A binder for this site has to reconcile two kinds of chemistry. Aliphatic and aromatic side chains, which are costly to leave in water, lie beside loops rich in amides and charges, which are costly to bury without hydrogen-bond partners. The target is a DUF3297 family protein from Herbaspirillum, possibly a single domain of it, and the binder is an antibody Fv. All structures and binding outcomes here come from computation, not experiment.

The target sequence is: MNDTAQRPSFPDRLSVDPRSPHYVAAVFEFDVGIKLNGKEFNNVGEYCISEGWIKIPAGRALDRKGNPMMTKLKGQVEPFYR

The starting design is: VH: QVQLQESGPGLVKPSETLSLTCTVSGGSISEEGYYWGWIRQPPGKGLEWIGSIYSNGHKSYNPSLKSRVTISVDTSKNQFSLKMNSMTAADTAVYYCARARFKLYPSSDDDSDDSFSYWGQGTLVTVSS VL: QSALTQPPSVSGAPGQRVAISCTGSSADLGPGDNVHWYQQLPRTAPKLLIYGNDERPSGVPDRFSGSQSGTSASLVITGLQPEDEADYFCQSYYMFSLRSVFGTGTKVTVL

The predicted pose of the binder on its target:
Amino acid sequence: MNDTAQRPSFPDRLSVDPRSPHYVAAVFEFDVGIKLNGKEFNNVGEYCISEGWIKIPAGRALDRKGNPMMTKLKGQVEPFYR
Amino acid sequence: QVQLQESGPGLVKPSETLSLTCTVSGGSISEEGYYWGWIRQPPGKGLEWIGSIYSNGHKSYNPSLKSRVTISVDTSKNQFSLKMNSMTAADTAVYYCARARFKLYPSSDDDSDDSFSYWGQGTLVTVSS
Amino acid sequence: QSALTQPPSVSGAPGQRVAISCTGSSADLGPGDNVHWYQQLPRTAPKLLIYGNDERPSGVPDRFSGSQSGTSASLVITGLQPEDEADYFCQSYYMFSLRSVFGTGTKVTVL
Repeated sequence: MNDTAQRPSFPDRLSVDPRSPHYVAAVFEFDVGIKLNGKEFNNVGEYCISEGWIKIPAGRALDRKGNPMMTKLKGQVEPFYR
Repeated sequence: QVQLQESGPGLVKPSETLSLTCTVSGGSISEEGYYWGWIRQPPGKGLEWIGSIYSNGHKSYNPSLKSRVTISVDTSKNQFSLKMNSMTAADTAVYYCARARFKLYPSSDDDSDDSFSYWGQGTLVTVSS
Repeated sequence: QSALTQPPSVSGAPGQRVAISCTGSSADLGPGDNVHWYQQLPRTAPKLLIYGNDERPSGVPDRFSGSQSGTSASLVITGLQPEDEADYFCQSYYMFSLRSVFGTGTKVTVL
């Protein structure tokens, strides 16, 4: 009854990057949203609830490995399913 | 350079399933860092994103269409496809396929950041008895 | 379901400046480089005009510029030319849900 229709609980930390150890494919089978301090953000690459941050790209800057530079925004993180 | 071409029927009967294919040339559909989308435009109206599929197999759909849409990839033919069930007259539109680069993947020298920079020419699909 | 709101039309004489607004909720237009603009000439596919709020692809004239502030983005055309008469669409990309939302579209008329 419940096993294929139920949405997984959100992990404490989640990344959209499939190379990340924090990528959880089962969560992304559903439409996911992220709020920070009650406001939804659309350009989020990763969150952590317990540490209270989201990561967004810092413009077009790249790190030494060629990945986009990321900026942390601090606050109360609330992932949700649409 | 990369080119996309839509193919499929131009006429679909009400309640039937639309099936469209986008053929990719000048590049590989399995290359990491890209996602492939379907966008439609009713005559005289705006653009509506239908859904996208990513190189890792992830699929994302417009919530208003999700219950009747499936996007799939055939890497052996370098194609991706759209199926849309239960077609009605409101689904009459030009259907486009397009490619975007996922911003979080490292750039190799070709950087079209999270935008649909390559489009097919579009194919008109009419839903009529 | 939702679309980003644009004015249905704007107009200007050749050489003038026109601006097109693109407005949404914080869910659709928030911090980050996530707004893209497309030009669509009659009976053609859309063409990418501006990406990441304010970047121009190669071949796009510098009279086209974009910006984003709060829940609003803007496309500005300076030195308006007759060939700029087209439909213009904004788009936001919602990275974490991997979702795109297009604007309602604006027809630019050159007087």

Numbering runs sequentially along each chain rather than following an antibody scheme. Binder residues are marked heavy or light, and all others belong to the target.

In the starting model, light Phe96 of CDR-L3 sits in a hydrophobic patch that includes target Leu14, Val16, Phe28, Val32, Ile34, Val44 and Tyr47. Light Met95 and light Asp28 hydrogen-bond through their backbones to target Asn42. CDR-H3 reaches target Arg19, Pro57 and Met70, while heavy Asp113 and light Glu55 form salt bridges with target Arg60. Each step is compared with the working design, the best so far, and only beneficial swaps are carried forward.

The first step, light Asn34Asp in CDR-L1, is predicted to be deleterious. The asparagine only grazes target Asn43, and with aspartate no reliable pose emerges. A charge may be unwelcome here, but so faint a contact does little to explain the result.

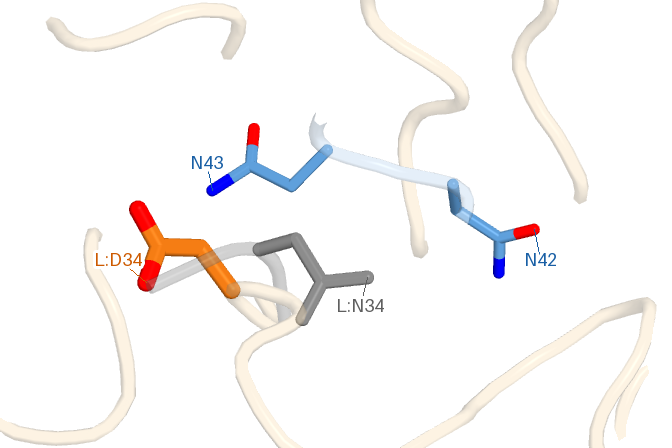
Light Asn34Asp near target Asn42 and Asn43, with the old side chain gray, the new one orange and target residues blue. These views use one predicted model apiece and draw its polar contacts as dashes; the text follows the consensus of the predictions, so the two can differ.

Light Leu98Phe, in CDR-L3, is predicted to be beneficial and enters the working design. The leucine has no consistent target contact, whereas the phenylalanine rests against target Val16 and Phe28. Nearby, light Ser97 gains hydrogen bonds to target Arg82 and the Val32 backbone. The larger ring probably covers hydrophobic surface that leucine cannot reach.

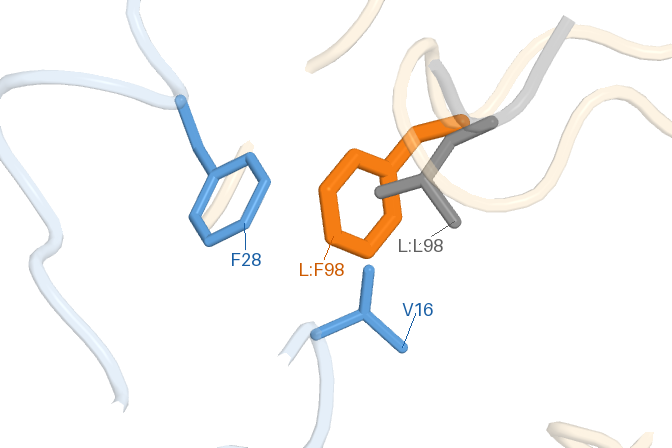
Light Leu98Phe with target Val16 and Phe28.

Heavy Tyr105His, light Phe96Leu and light Ser97His, made together, are predicted to be strongly deleterious. Beforehand, the tyrosine lies against target Arg19, the phenylalanine fills the hydrophobic patch, and the serine hydrogen-bonds to target Asp31, Val32 and Arg82. Afterwards the complex cannot be modelled with confidence. Shrinking the central aromatic residue is a plausible cause, but the three effects cannot be separated.

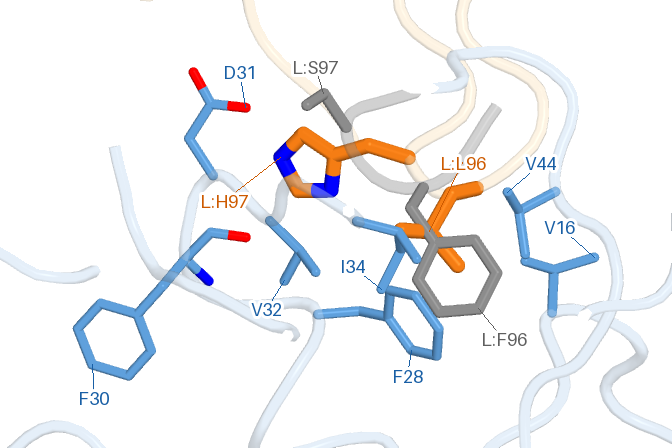
Light Phe96Leu and Ser97His among target Val16, Phe28, Phe30, Asp31, Val32, Ile34 and Val44.

For light Asp33Gly, in CDR-L1, the predicted effect is strongly beneficial, and the swap is kept. The aspartate hydrogen-bonds to the backbone of target Asn43, while glycine merely brushes target Asn42 and Asn43. The gains appear at light Tyr94, which now contacts target Gly33 and hydrogen-bonds to target Glu40 and the Ile34 backbone, although light Ser97 loses its bond to target Arg82. Removing the side chain seems to give the light-chain loops room or flexibility to settle against the target.

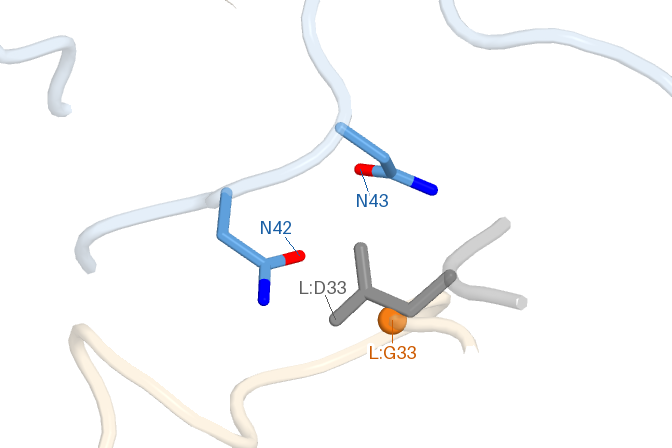
Light Asp33Gly beside target Asn42 and Asn43.

At the same position, light Gly33Leu is predicted to be strongly deleterious. The leucine finds no lasting contact, and its neighbors suffer: light Asp28 loses its bond to target Asn42, and light Pro31 leaves target Phe41. Since both a charged and a nonpolar side chain fare much worse than glycine, the position probably calls for minimal bulk or glycine's backbone freedom.

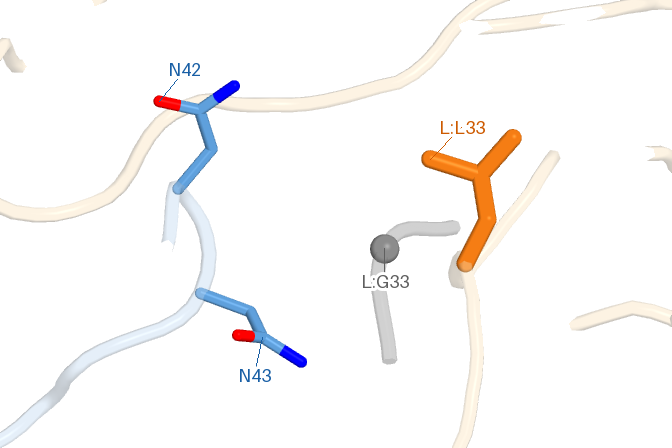
Light Gly33Leu with target Asn42 and Asn43.

Light Tyr94Pro, in CDR-L3, is deleterious in the prediction. The tyrosine lies across target Gly33, Glu40, Phe41, Asn42 and Arg82, hydrogen-bonding to side chains and backbone alike. Proline retains only a glancing contact with target Asn42. Beyond these losses, its rigid ring and missing backbone NH may suit the loop poorly.

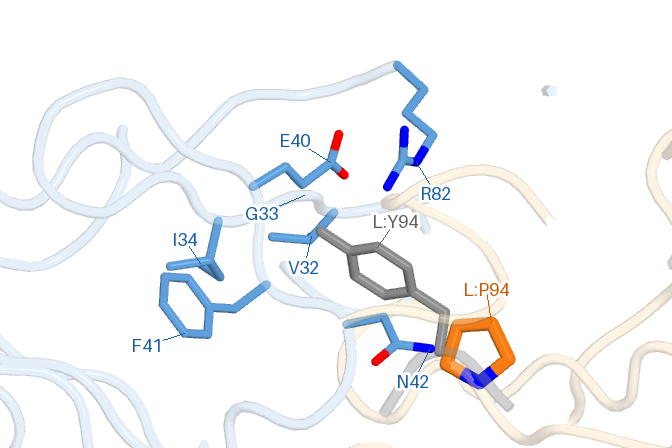
Light Tyr94Pro with target Val32, Gly33, Ile34, Glu40, Phe41, Asn42 and Arg82.

A deleterious effect is predicted for light Pro31Arg in CDR-L1. The proline sits against target Phe41. The arginine instead reaches target Ile56 and Leu73, and its backbone bonds to target Asn43. Meanwhile light Asp28 loses its bond to target Asn42, and light Tyr94 its bond to the target Ile34 backbone. The new contacts apparently do not repay the disturbance of a loop that proline may help to shape.

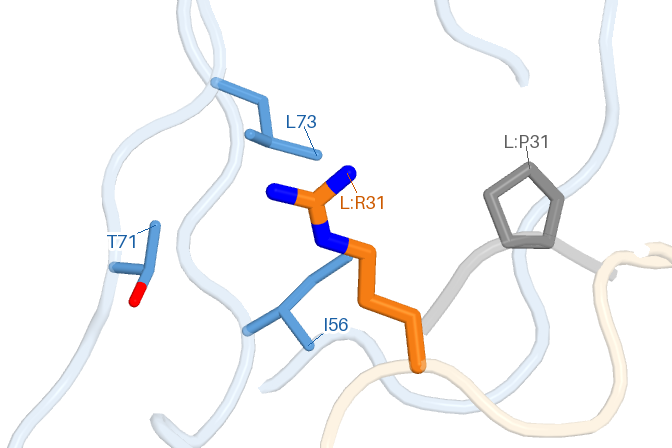
Light Pro31Arg with target Ile56, Thr71 and Leu73, the old binder superimposed on the new pose.

Light Phe98Arg is predicted to be strongly deleterious. Packing against target Val16 and Phe28 gives way to a hydrogen bond with the Val16 backbone, and light Tyr94 loses its bonds to target Ile34 and Glu40. Taken with the earlier leucine, this suggests that the position needs both reach and a nonpolar face, and that a polar bond is a poor substitute.

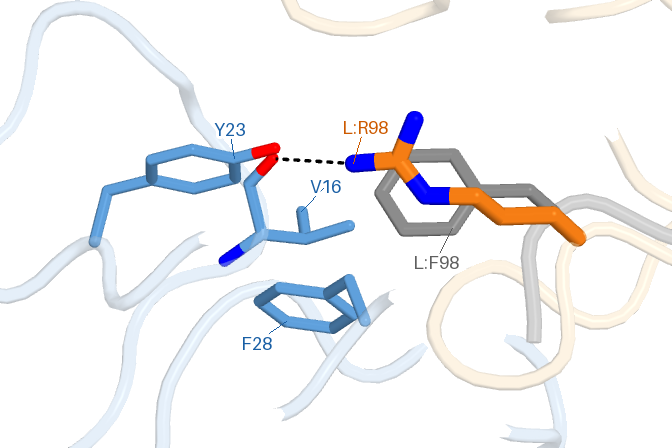
Light Phe98Arg with target Val16, Tyr23 and Phe28.

The combination of heavy Asp109Pro, light Gly32Asp and light Tyr94Asn is predicted to be beneficial, and all three join the working design. Heavy position 109, in CDR-H3, has no stable target contact before or after. Light Gly32 offers only a backbone bond to target Asn43, whereas the aspartate lies against target Phe41, Asn42 and Asn43 and bonds to the backbone of both asparagines. Light Asn94 gives up the tyrosine's broad network and touches only target Asn42. The backbones of light Ser26, Ala27 and Gly30 now bond to that asparagine in place of light Asp28. A closer fit of CDR-L1 may compensate for the tyrosine, which is evidently dispensable in this setting, but no single swap can be credited.

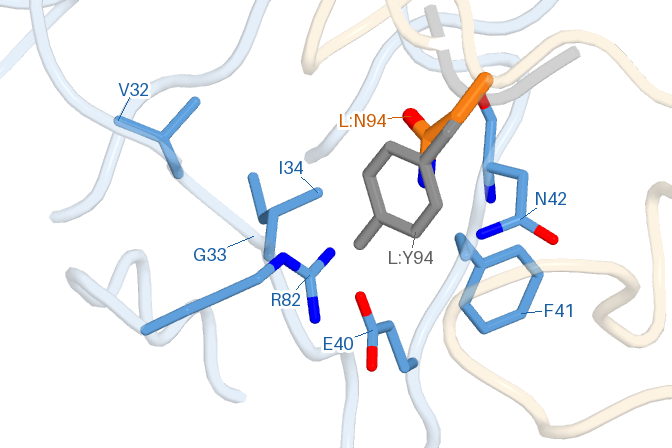
Light Tyr94Asn with target Val32, Gly33, Ile34, Glu40, Phe41, Asn42 and Arg82.

Light Asp32His is predicted to be deleterious. Histidine contacts target Phe41 and Ile56 and bonds through its backbone to target Asn43, but the aspartate's bonds to the target backbone disappear. Light Ser26 also releases target Asn42, and heavy Asp113 releases target Arg60. The ring is probably too bulky, or poorly shaped, for close pairing with the asparagine loop.

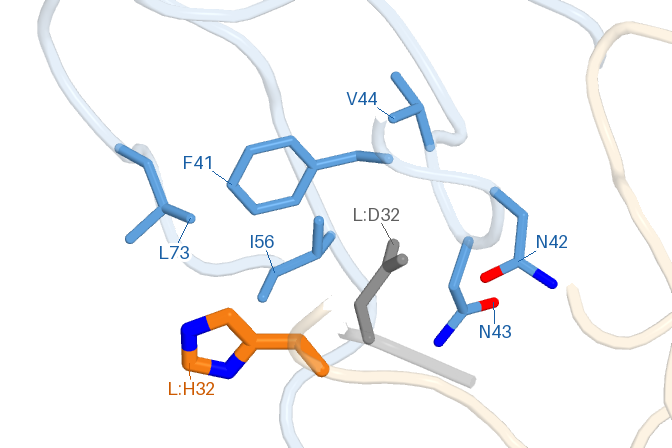
Light Asp32His with target Phe41, Asn42, Asn43, Val44, Ile56 and Leu73.

With light Asp28Leu, in CDR-L1, the prediction is deleterious. Both side chains only skim target Asn42, so direct contacts do not explain the difference. The backbone bonds from light Ser26 and light Phe96 to that asparagine are lost, as is the heavy Asp113 salt bridge, which suggests an indirect effect on loop placement.

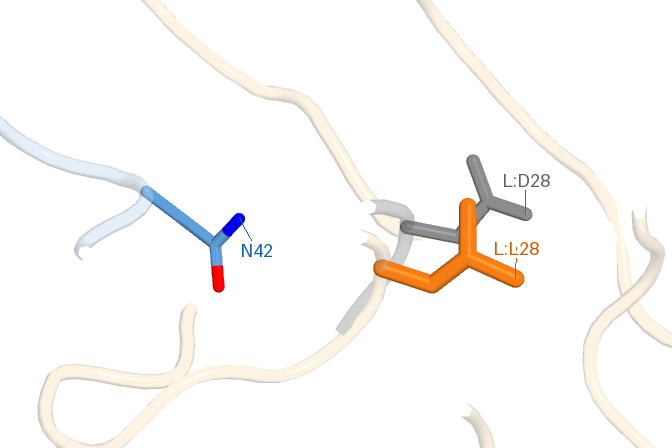
Light Asp28Leu beside target Asn42.

Light Asp32Asn is predicted to be neutral, so the aspartate stays. Asparagine keeps the contact with target Asn43 and a bond to its backbone, though not those with target Phe41 and Asn42. Light Asp28 bonds to target Asn42 in place of light Ser26 and Ala27, and the heavy Asp113 salt bridge lapses. Set beside histidine, this implies that compact size and hydrogen bonding matter more here than charge.

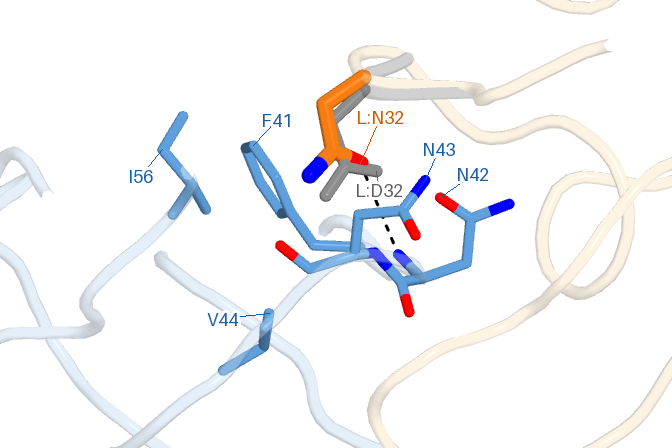
Light Asp32Asn with target Phe41, Asn42, Asn43, Val44 and Ile56.

The prediction for light Ser97Met, in CDR-L3, is strongly deleterious. Serine rests on target Val32, and methionine keeps that contact while extending to target Asp31. Farther away, light Gly52 loses its backbone bond to target Arg60. These modest changes do not fully account for the penalty, though a long nonpolar chain may crowd the site or shield the aspartate from water.

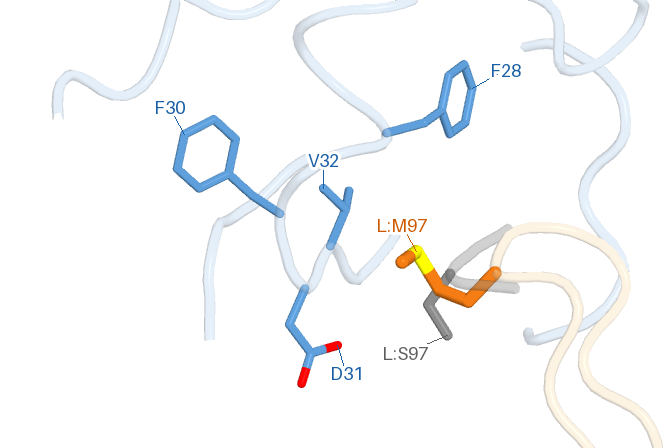
Light Ser97Met with target Phe28, Phe30, Asp31 and Val32.

Heavy Ser107Tyr, in CDR-H3, is predicted to be neutral and is not retained. Serine scarcely meets target Gly66, while tyrosine forms a backbone-to-backbone bond with it and lies against target Leu62. Heavy Pro106, however, loses contact with target Asn67, and the gains and losses may simply cancel.

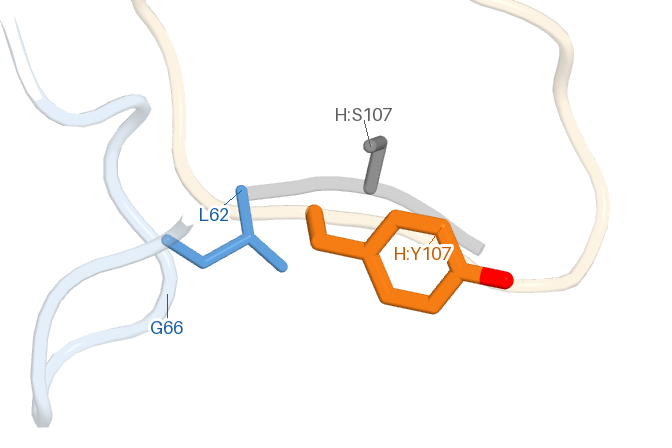
Heavy Ser107Tyr with target Leu62 and Gly66.

For light Leu29Thr, in CDR-L1, the predicted effect is neutral, leaving the working design unchanged. Leucine grazes target Asn42, and threonine makes no persistent contact. Light Ala27 gains contact with target Glu40 and Phe41, and light Asp28 bonds to target Asn42 as light Ser26 and Gly30 let go. The heavy Asp113 salt bridge is also lost. The loop appears to have several comparable ways of holding this asparagine.

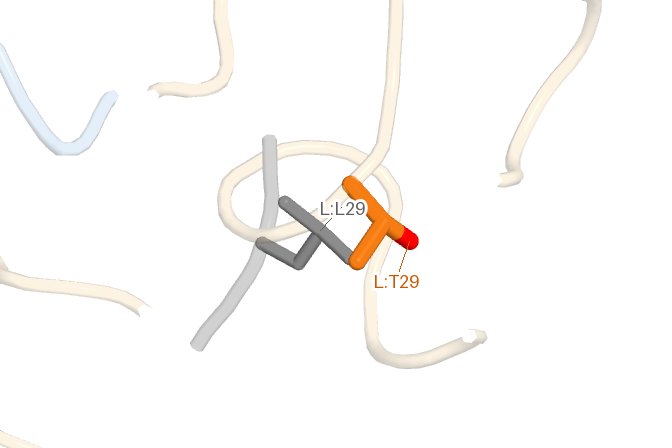
Light Leu29Thr, with the old binder superimposed on the new pose and no target residue near enough to draw.

The best design overall carries heavy Asp109Pro and light Gly32Asp, Asp33Gly, Tyr94Asn and Leu98Phe. It is predicted to bind far better than the starting design, and its interface is modelled with confidence.

Its sequence is: VH: QVQLQESGPGLVKPSETLSLTCTVSGGSISEEGYYWGWIRQPPGKGLEWIGSIYSNGHKSYNPSLKSRVTISVDTSKNQFSLKMNSMTAADTAVYYCARARFKLYPSSPDDSDDSFSYWGQGTLVTVSS VL: QSALTQPPSVSGAPGQRVAISCTGSSADLGPDGNVHWYQQLPRTAPKLLIYGNDERPSGVPDRFSGSQSGTSASLVITGLQPEDEADYFCQSYNMFSFRSVFGTGTKVTVL

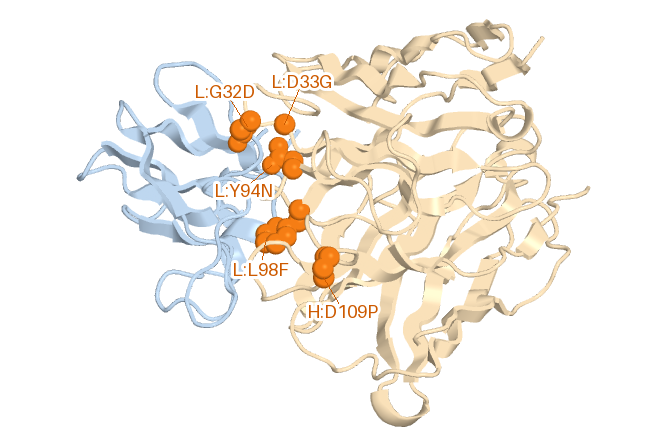
The whole final complex, with the target pale blue, the binder pale orange and side chains that differ from the start as orange spheres.

The predictions favor a binder that covers the target's hydrophobic patch with aromatic rings and meets its asparagine loop with backbone and compact polar groups. Light Phe96 occupies the center of the patch, although it is never varied alone, and light Phe98 covers target Val16 and Phe28 better than leucine or arginine. Between them, light position 97 does best with a small serine. Around target Phe41, Asn42 and Asn43, the preferred light-chain residues are proline at 31, aspartate or asparagine at 32 and glycine at 33, with backbone bonds from light Met95 and Phe96 to target Asn42. Light position 94 can hold tyrosine or, alongside its companion swaps, asparagine. CDR-H3 and light Glu55 complete the interface around target Arg19 and Arg60, while heavy position 107 and light position 29 tolerate the swaps tried.

In the light chain, the predictions disfavor leucine at 28, arginine at 31 or 98, histidine at 32, aspartate or leucine at 33, aspartate at 34, proline at 94 and methionine at 97. A new contact is not enough in itself: the favored side chains suit the local chemistry and leave the neighboring loops free to lie against the target.